Biochemist: The target is a DUF2383 domain-containing protein from Bacillota: MQEIEILNHIHQNADMARDSLNHILDLSHSADFTQAVQSQIKEYQGACDLSEQMLEARGEKSENARMMPKMMADITSWMRALKDPTDSQLAEMVIEGSTMGITKLTRQIHDYTGDDKEVLSFAKDQVKREQDNIEKMKTFL

The starting nanobody, numbered sequentially along its chain, is: QLQLVESGGGLVQAGGSMRLSCAASRNIANLLVGWHRQAPGKQRELVAKISPGTIYYADSVKGRFTISRDNTKNTVYLQMNSLKVEDTAVYYCAAFDRKTAEDYWGQGTQVTVSS

A model of the two together, with the target as the first chain:
């Protein structure tokens, strides 16, 4: 049960982040920032694929319900309100999204009472990757 | 896999025009395609990019360069007008596949603007 909740959260977060970063990619200006965004999209695609595989191995289907339509609407509204945002403003948005992703997943890791070491390791790897993504994006502020 | 082949580069006088072509080996309708350039001793910079709903130009080329695509020919073009000596560079076509998160690069084509 906890394992499935963790995997679904990772999948849903990665799916949302990938979609948001594709919008950010369209607005990006410099080659370095564009490449950083593309690299993060690739990481989130990998997280979507792996979480889906791990759910299937445990007899579950990935949840495609976008339970966060409010969060997506807020991101879309923020992008729409900024006329031609700078790479710095876009990087700030990415950092905010990554921070929210770390917060919930870190709590799920701390609350985990099961013995599925593969899921726990995957979740810890995702927190580390989000932390690294934040540090990379800080270089564009 | 995707192969990109640039063509159309060469020598042109300042104030002149040139059109670069980037021919893709498969359908490009869902790709992000961009033109980058690298002058000697400088970092590569994004010049223009095109996606299904969005076009971007670097400030240094706005109003002079136009990116377009022809999906029936799987080709992206960069029309370069009012060329300046500082536009001299190797121009690269790059594509990003949003579904696979893979990027692809062409071999580059030299553009030389003489005064």
């Amino acid at each position: 049960m906890q394992e499935i909740e963790i995997l679904n959260h990772i999948h849903q977060n990665a799916d949302m982040a990938r979609d948001s970063l594709n919008h950010i990619l369209d607005l990006s200006h410099s080659a370095d920032f564009t490449q950083a965004v593309q690299s993060q999209i690739k990481e989130y695609q990998g997280a979507c694929d792996l979480s889906e595989q791990m759910l299937e191995a445990r007899g579950e289907k990935s949840e495609n319900a976008r339970m966060m339509p409010k969060m997506m609407a807020d991101i879309t509204s923020w992008m729409r309100a900024l006329k031609d945002p700078t790479d710095s403003q876009l990087a700030e948005m990415v950092i905010e999204g990554s921070t929210m992703g770390i917060t919930k997943l870190t709590r799920q890791i701390h609350d985990y009472t099961g013995d599925d070491k593969e899921v726990l390791s995957f979740a810890k790897d995702q927190v580390k990757r989000e932390q690294d993504n934040i540090e990379k994006m800080k270089t564009f502020l | 896999q995707l192969q990109l082949v640039e063509s159309g580069g060469g020598l042109v006088q300042a104030g002149g025009s040139m059109r670069l072509s980037c021919a893709a080996s498969r359908n490009i309708a869902n790709l992000l395609v961009g033109w980058h350039r690298q002058a000697p001793g400088k970092q590569r910079e994004l010049v223009a990019k095109i996606s299904p709903g969005t076009i971007y130009y670097a400030d240094s080329v706005k109003g002079r360069f136009t990116i377009s695509r022809d999906n029936t020919k799987n080709t992206v073009y960069l029309q370069m007008n009012s060329l300046k000596v500082e536009d001299t560079a190797v121009y690269y076509c790059a594509a990003f596949d949003r579904k696979t998160a893979e990027d692809y690069w062409g071999q580059g084509t030299q553009v030389t603007v003489s005064s």

All structures and binding outcomes here are computed predictions, not measurements.

In the first round, binder L32 touches target L25, binder K49 hydrogen-bonds to target S28 and the L25 and D26 backbone, and binder F96 rests against target L25, Q38 and I41. Would L32Y/K49R/F96H mature affinity?

Structural biologist: No, it erodes predicted affinity. No reliable pose emerges, and the loss cannot be pinned on any one substitution. The start remains the incumbent, our best so far.

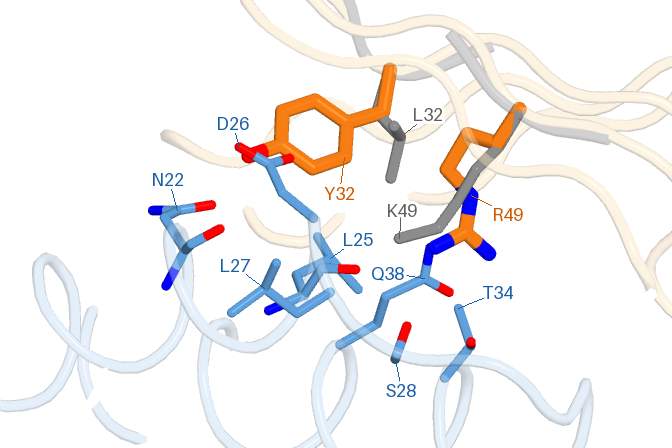
K49R and L32Y are overlaid on the earlier pose near target L25, D26 and S28, with old side chains gray, new ones orange and target residues blue. The close-ups each come from a single predicted structure, whose polar contacts are dashed; only those that persist from model to model count as bonds in the text.

Biochemist: Binder S51 hydrogen-bonds to target D26, and binder A101 touches target I41 and K42. Changing both along with that lysine, is K49D/S51H/A101W stronger or weaker?

Structural biologist: Weaker, by prediction. Its placement is uncertain, so contacts cannot separate the three effects.

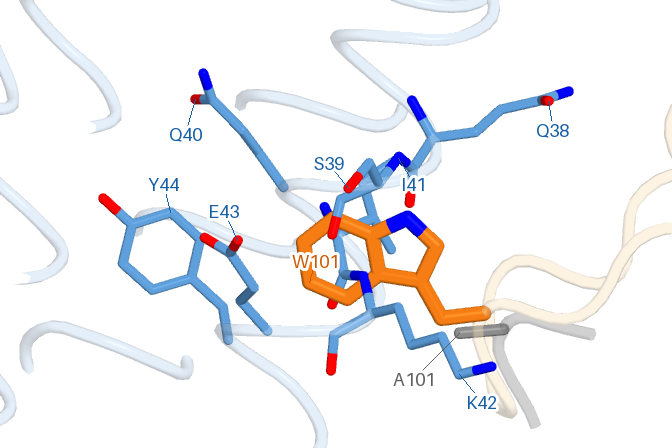
A101W is overlaid on the earlier pose near target I41 and K42.

Biochemist: Would K49V alone, replacing the CDR2 lysine that reaches target L25, D26 and S28, bind less well than the incumbent?

Structural biologist: Yes, less well in the model, with no dependable pose. Valine probably suffers from lacking lysine's reach and hydrogen-bonding amine.

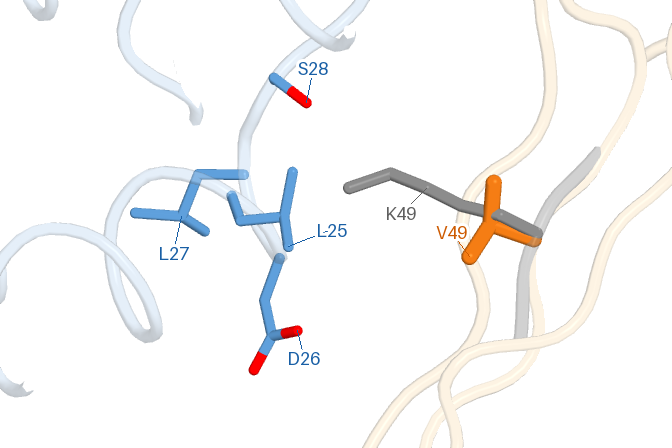
K49V is overlaid on the earlier pose beside target L25 through S28.

Biochemist: S51A removes the CDR2 hydroxyl that bonds to target D26. Good idea or bad?

Structural biologist: Bad idea; predicted binding drops. The pose is unresolved, but losing so little of the side chain suggests that hydrogen bond matters.

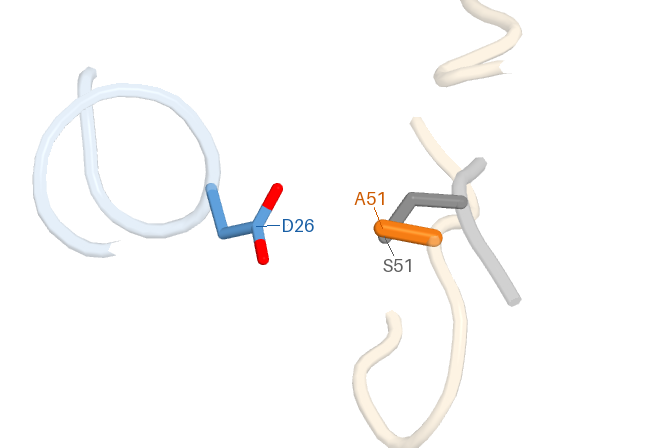
S51A is shown beside target D26.

Biochemist: S51R instead offers target D26 a positive charge. Say whether it raises binding.

Structural biologist: It doesn't; it lowers computed binding and leaves the pose uncertain. Arginine may be too bulky where a small hydroxyl fits.

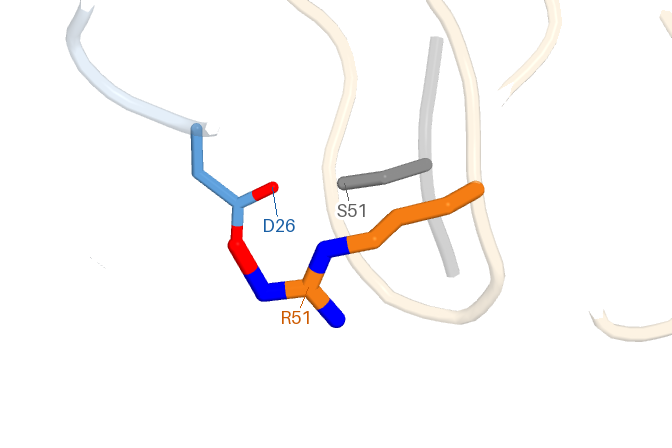
S51R is shown beside target D26.

Biochemist: F96W enlarges the CDR3 ring lying against target L25, Q38 and I41. I need at least the incumbent's binding. Does it clear that bar?

Structural biologist: Yes, it is predicted to surpass it, and becomes the incumbent. Tryptophan keeps those helical contacts, reaches target K42 and hydrogen-bonds to target N22. Its broader ring and NH donor plausibly outweigh two losses: binder Y56's hydrogen bond to the target H29 backbone and binder E102's salt bridge with target K42.

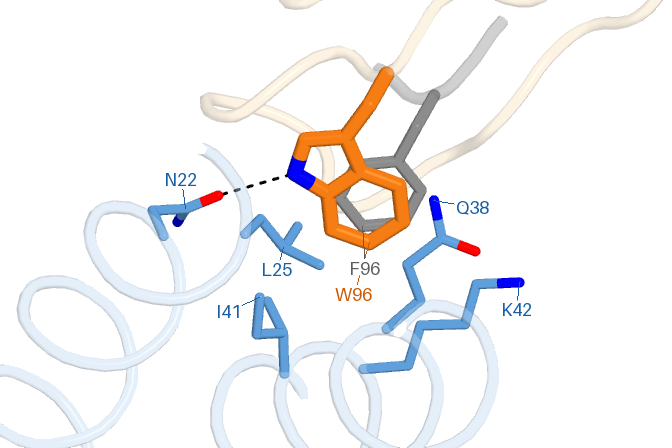
F96W is shown among target N22, L25, Q38, I41 and K42.

Biochemist: CDR3's R98 now touches target N22 and forms a salt bridge with target D26. Would R98V count as affinity-maturing?

Structural biologist: No, modelled affinity erodes sharply. There is no trustworthy pose, but valine cannot pair with aspartate, which probably contributes.

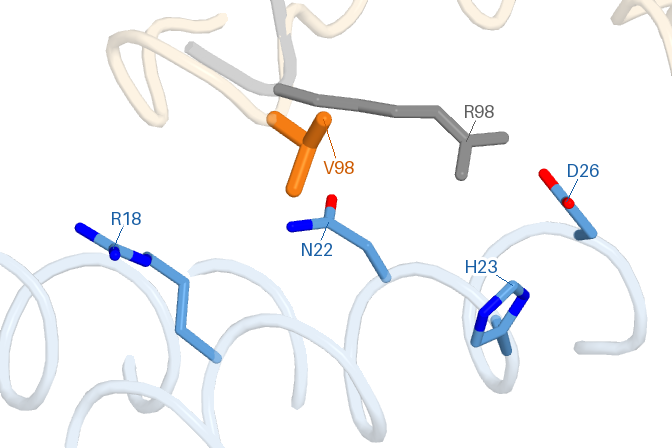
R98V is overlaid on the earlier pose near target N22 and D26.

Biochemist: W96H shrinks the binder ring contacting target N22, L25, Q38, I41 and K42. Stronger or weaker?

Structural biologist: Much weaker, the prediction says, with no settled placement. Histidine can also donate a hydrogen bond, so tryptophan's large nonpolar surface seems important.

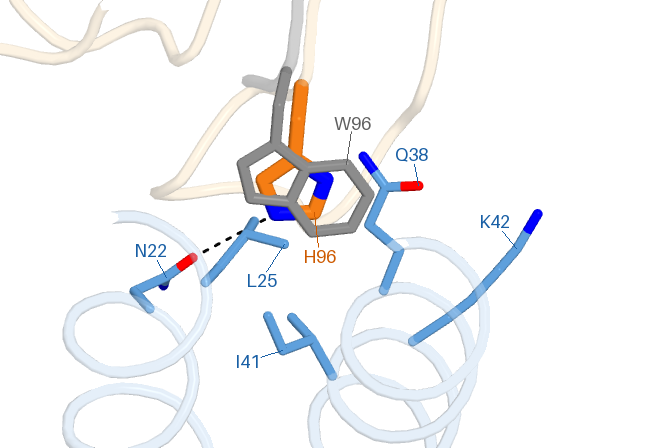
W96H is shown among target N22, L25, Q38, I41 and K42.

Biochemist: Binder T54 touches target D26, while binder R98 and D103 form salt bridges with target D26 and K42, respectively. Would T54I/R98K/D103Q bind less well than the incumbent?

Structural biologist: No, it is expected to bind better, and all three substitutions carry forward. Binder I54 still touches target D26. Binder K98 keeps the salt bridge and the contact with target N22, adding a backbone hydrogen bond there. Binder Q103 trades its predecessor's bridge for a hydrogen bond to target Q38. The new bonds may help, but no substitution earns individual credit.

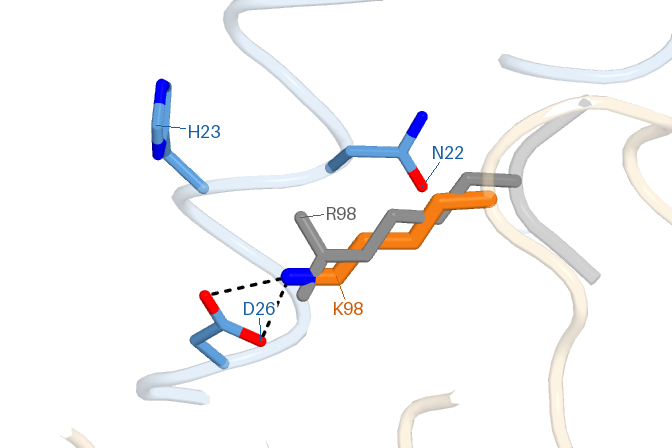
R98K is shown with target N22, H23 and D26.

Biochemist: Binder K49 now leans on target D26 and hydrogen-bonds to target S28 and the L25 and S28 backbone. Is K49A a good idea or a bad one?

Structural biologist: Bad idea; predicted binding drops steeply, and the pose becomes unreliable. Like valine, alanine presumably cannot anchor the stretch where the target's helix turns into a loop.

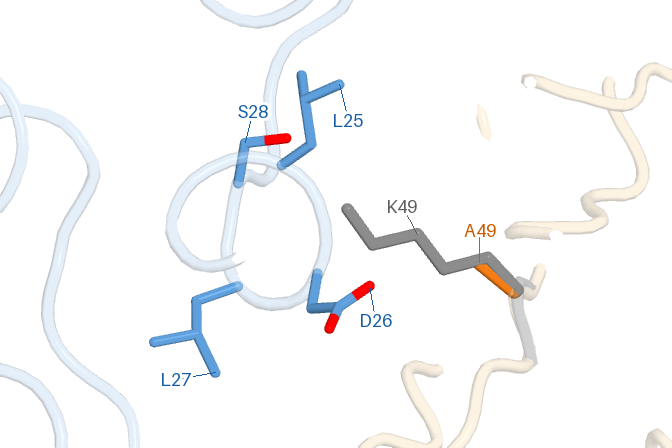
K49A is overlaid on the earlier pose beside target L25 through S28.

Biochemist: CDR2's I54 sits against target D26. Does I54K raise binding?

Structural biologist: It doesn't; modelled binding falls. Lysine touches target L27 instead and forms no salt bridge with that aspartate. A shorter, uncharged side chain seems to fit better.

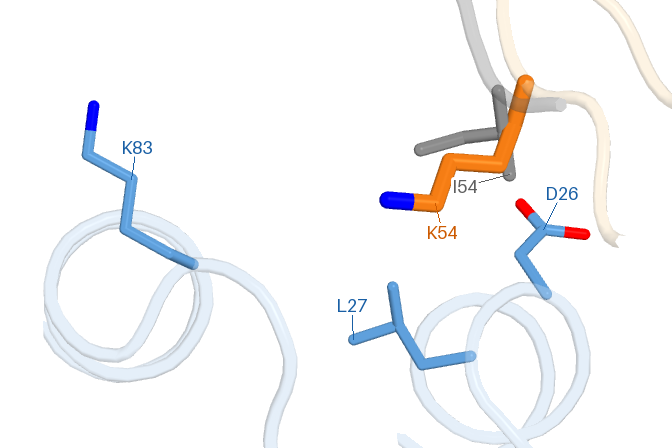
I54K is shown with target D26, L27 and K83.

Biochemist: L32K replaces the CDR1 leucine resting on target L25. Does it at least match the incumbent?

Structural biologist: No, it is predicted to fall far short, without a credible pose. Putting a charge into a nonpolar contact between leucines is probably costly.

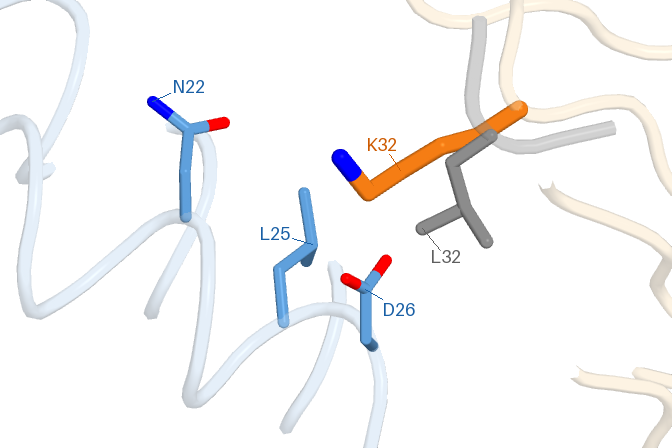
L32K is shown with target N22, L25 and D26.

Biochemist: K98E reverses the charge of the binder residue engaging target N22 and D26. Does that mature affinity?

Structural biologist: No, computed affinity erodes. Glutamate still touches target N22, but the salt bridge and backbone hydrogen bond disappear. Target K42 regains its bridge with binder E102 and loses contact with binder W96. An acid likely makes a poor neighbor for target D26.

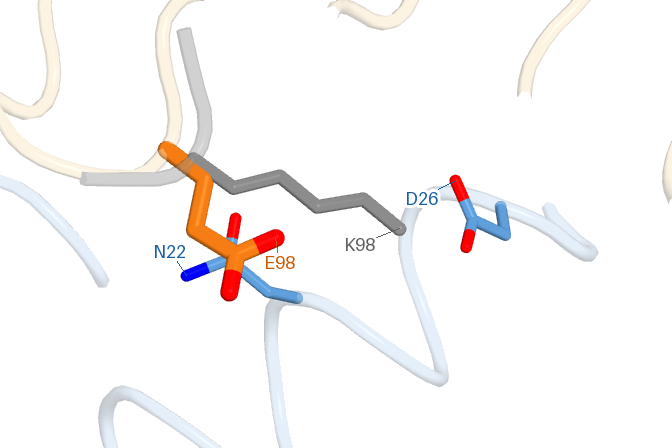
K98E is shown with target N22 and D26.

Biochemist: CDR2's Y56 lies against H29 in the target's loop. Is Y56L stronger or weaker?

Structural biologist: Stronger in the prediction, making it the incumbent. Leucine touches both target H29 and L27, and binder framework residue K62 gains a salt bridge with target D84. Better nonpolar fit, that bridge, or both could explain it.

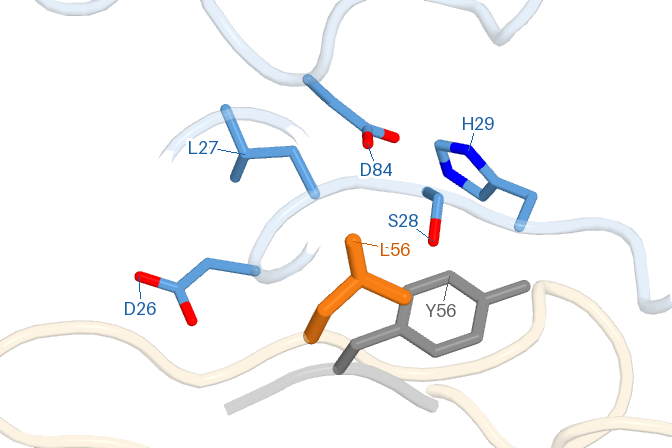
Y56L is shown with target L27, H29 and D84.

Biochemist: Binder K98 still bonds to target N22 and D26. Would K98I bind less well than the incumbent?

Structural biologist: Yes, far less well, as modelled. Isoleucine touches target N22 but loses the salt bridge and backbone hydrogen bond. Binder K49 also swaps a hydrogen bond to target S28 for one to the target D26 backbone. A long, positive side chain appears to suit this position, though the contacts don't clearly explain why glutamate costs less than isoleucine or valine.

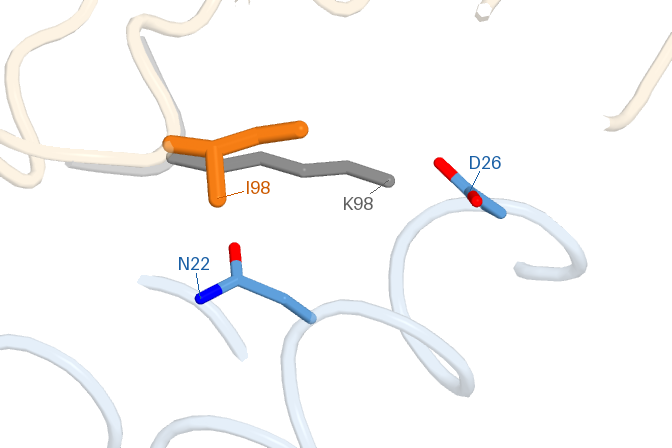
K98I is shown with target N22 and D26.

Biochemist: Which design ranks highest overall?

Structural biologist: The T54I/Y56L/F96W/R98K/D103Q variant, with a confidently modelled interface and far better predicted binding than the start: QLQLVESGGGLVQAGGSMRLSCAASRNIANLLVGWHRQAPGKQRELVAKISPGIILYADSVKGRFTISRDNTKNTVYLQMNSLKVEDTAVYYCAAWDKKTAEQYWGQGTQVTVSS

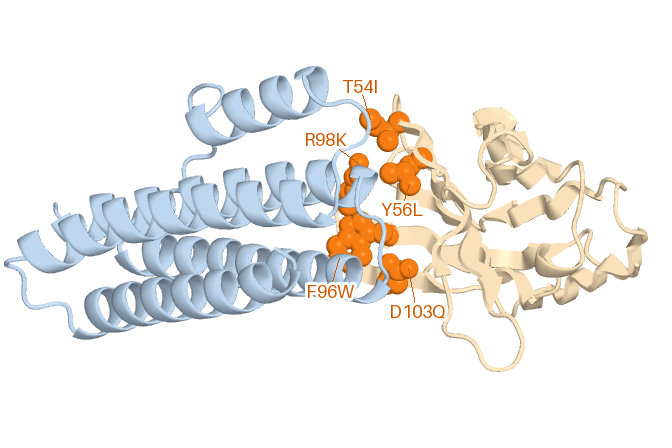
The whole complex shows the target in pale blue and the binder in pale orange, with side chains that differ from the start as orange spheres.

Biochemist: What does this target want from a binder?

Structural biologist: The predictions favor surrounding target D26 with a small hydroxyl at binder position 51, a positive side chain at 98, and a lysine at 49 that hydrogen-bonds to the neighboring target backbone. They favor tryptophan at binder position 96 across the target's helices, and leucines at binder positions 32 and 56 against target L25 and L27, respectively. Binder I54 and Q103 fit too, though their individual benefits are unresolved.

They disfavor shortening binder K49, removing binder S51's hydroxyl or swapping it for bulk, and shrinking binder W96. Also best avoided are lysine at binder position 32 or 54, and acidic or branched nonpolar side chains at 98.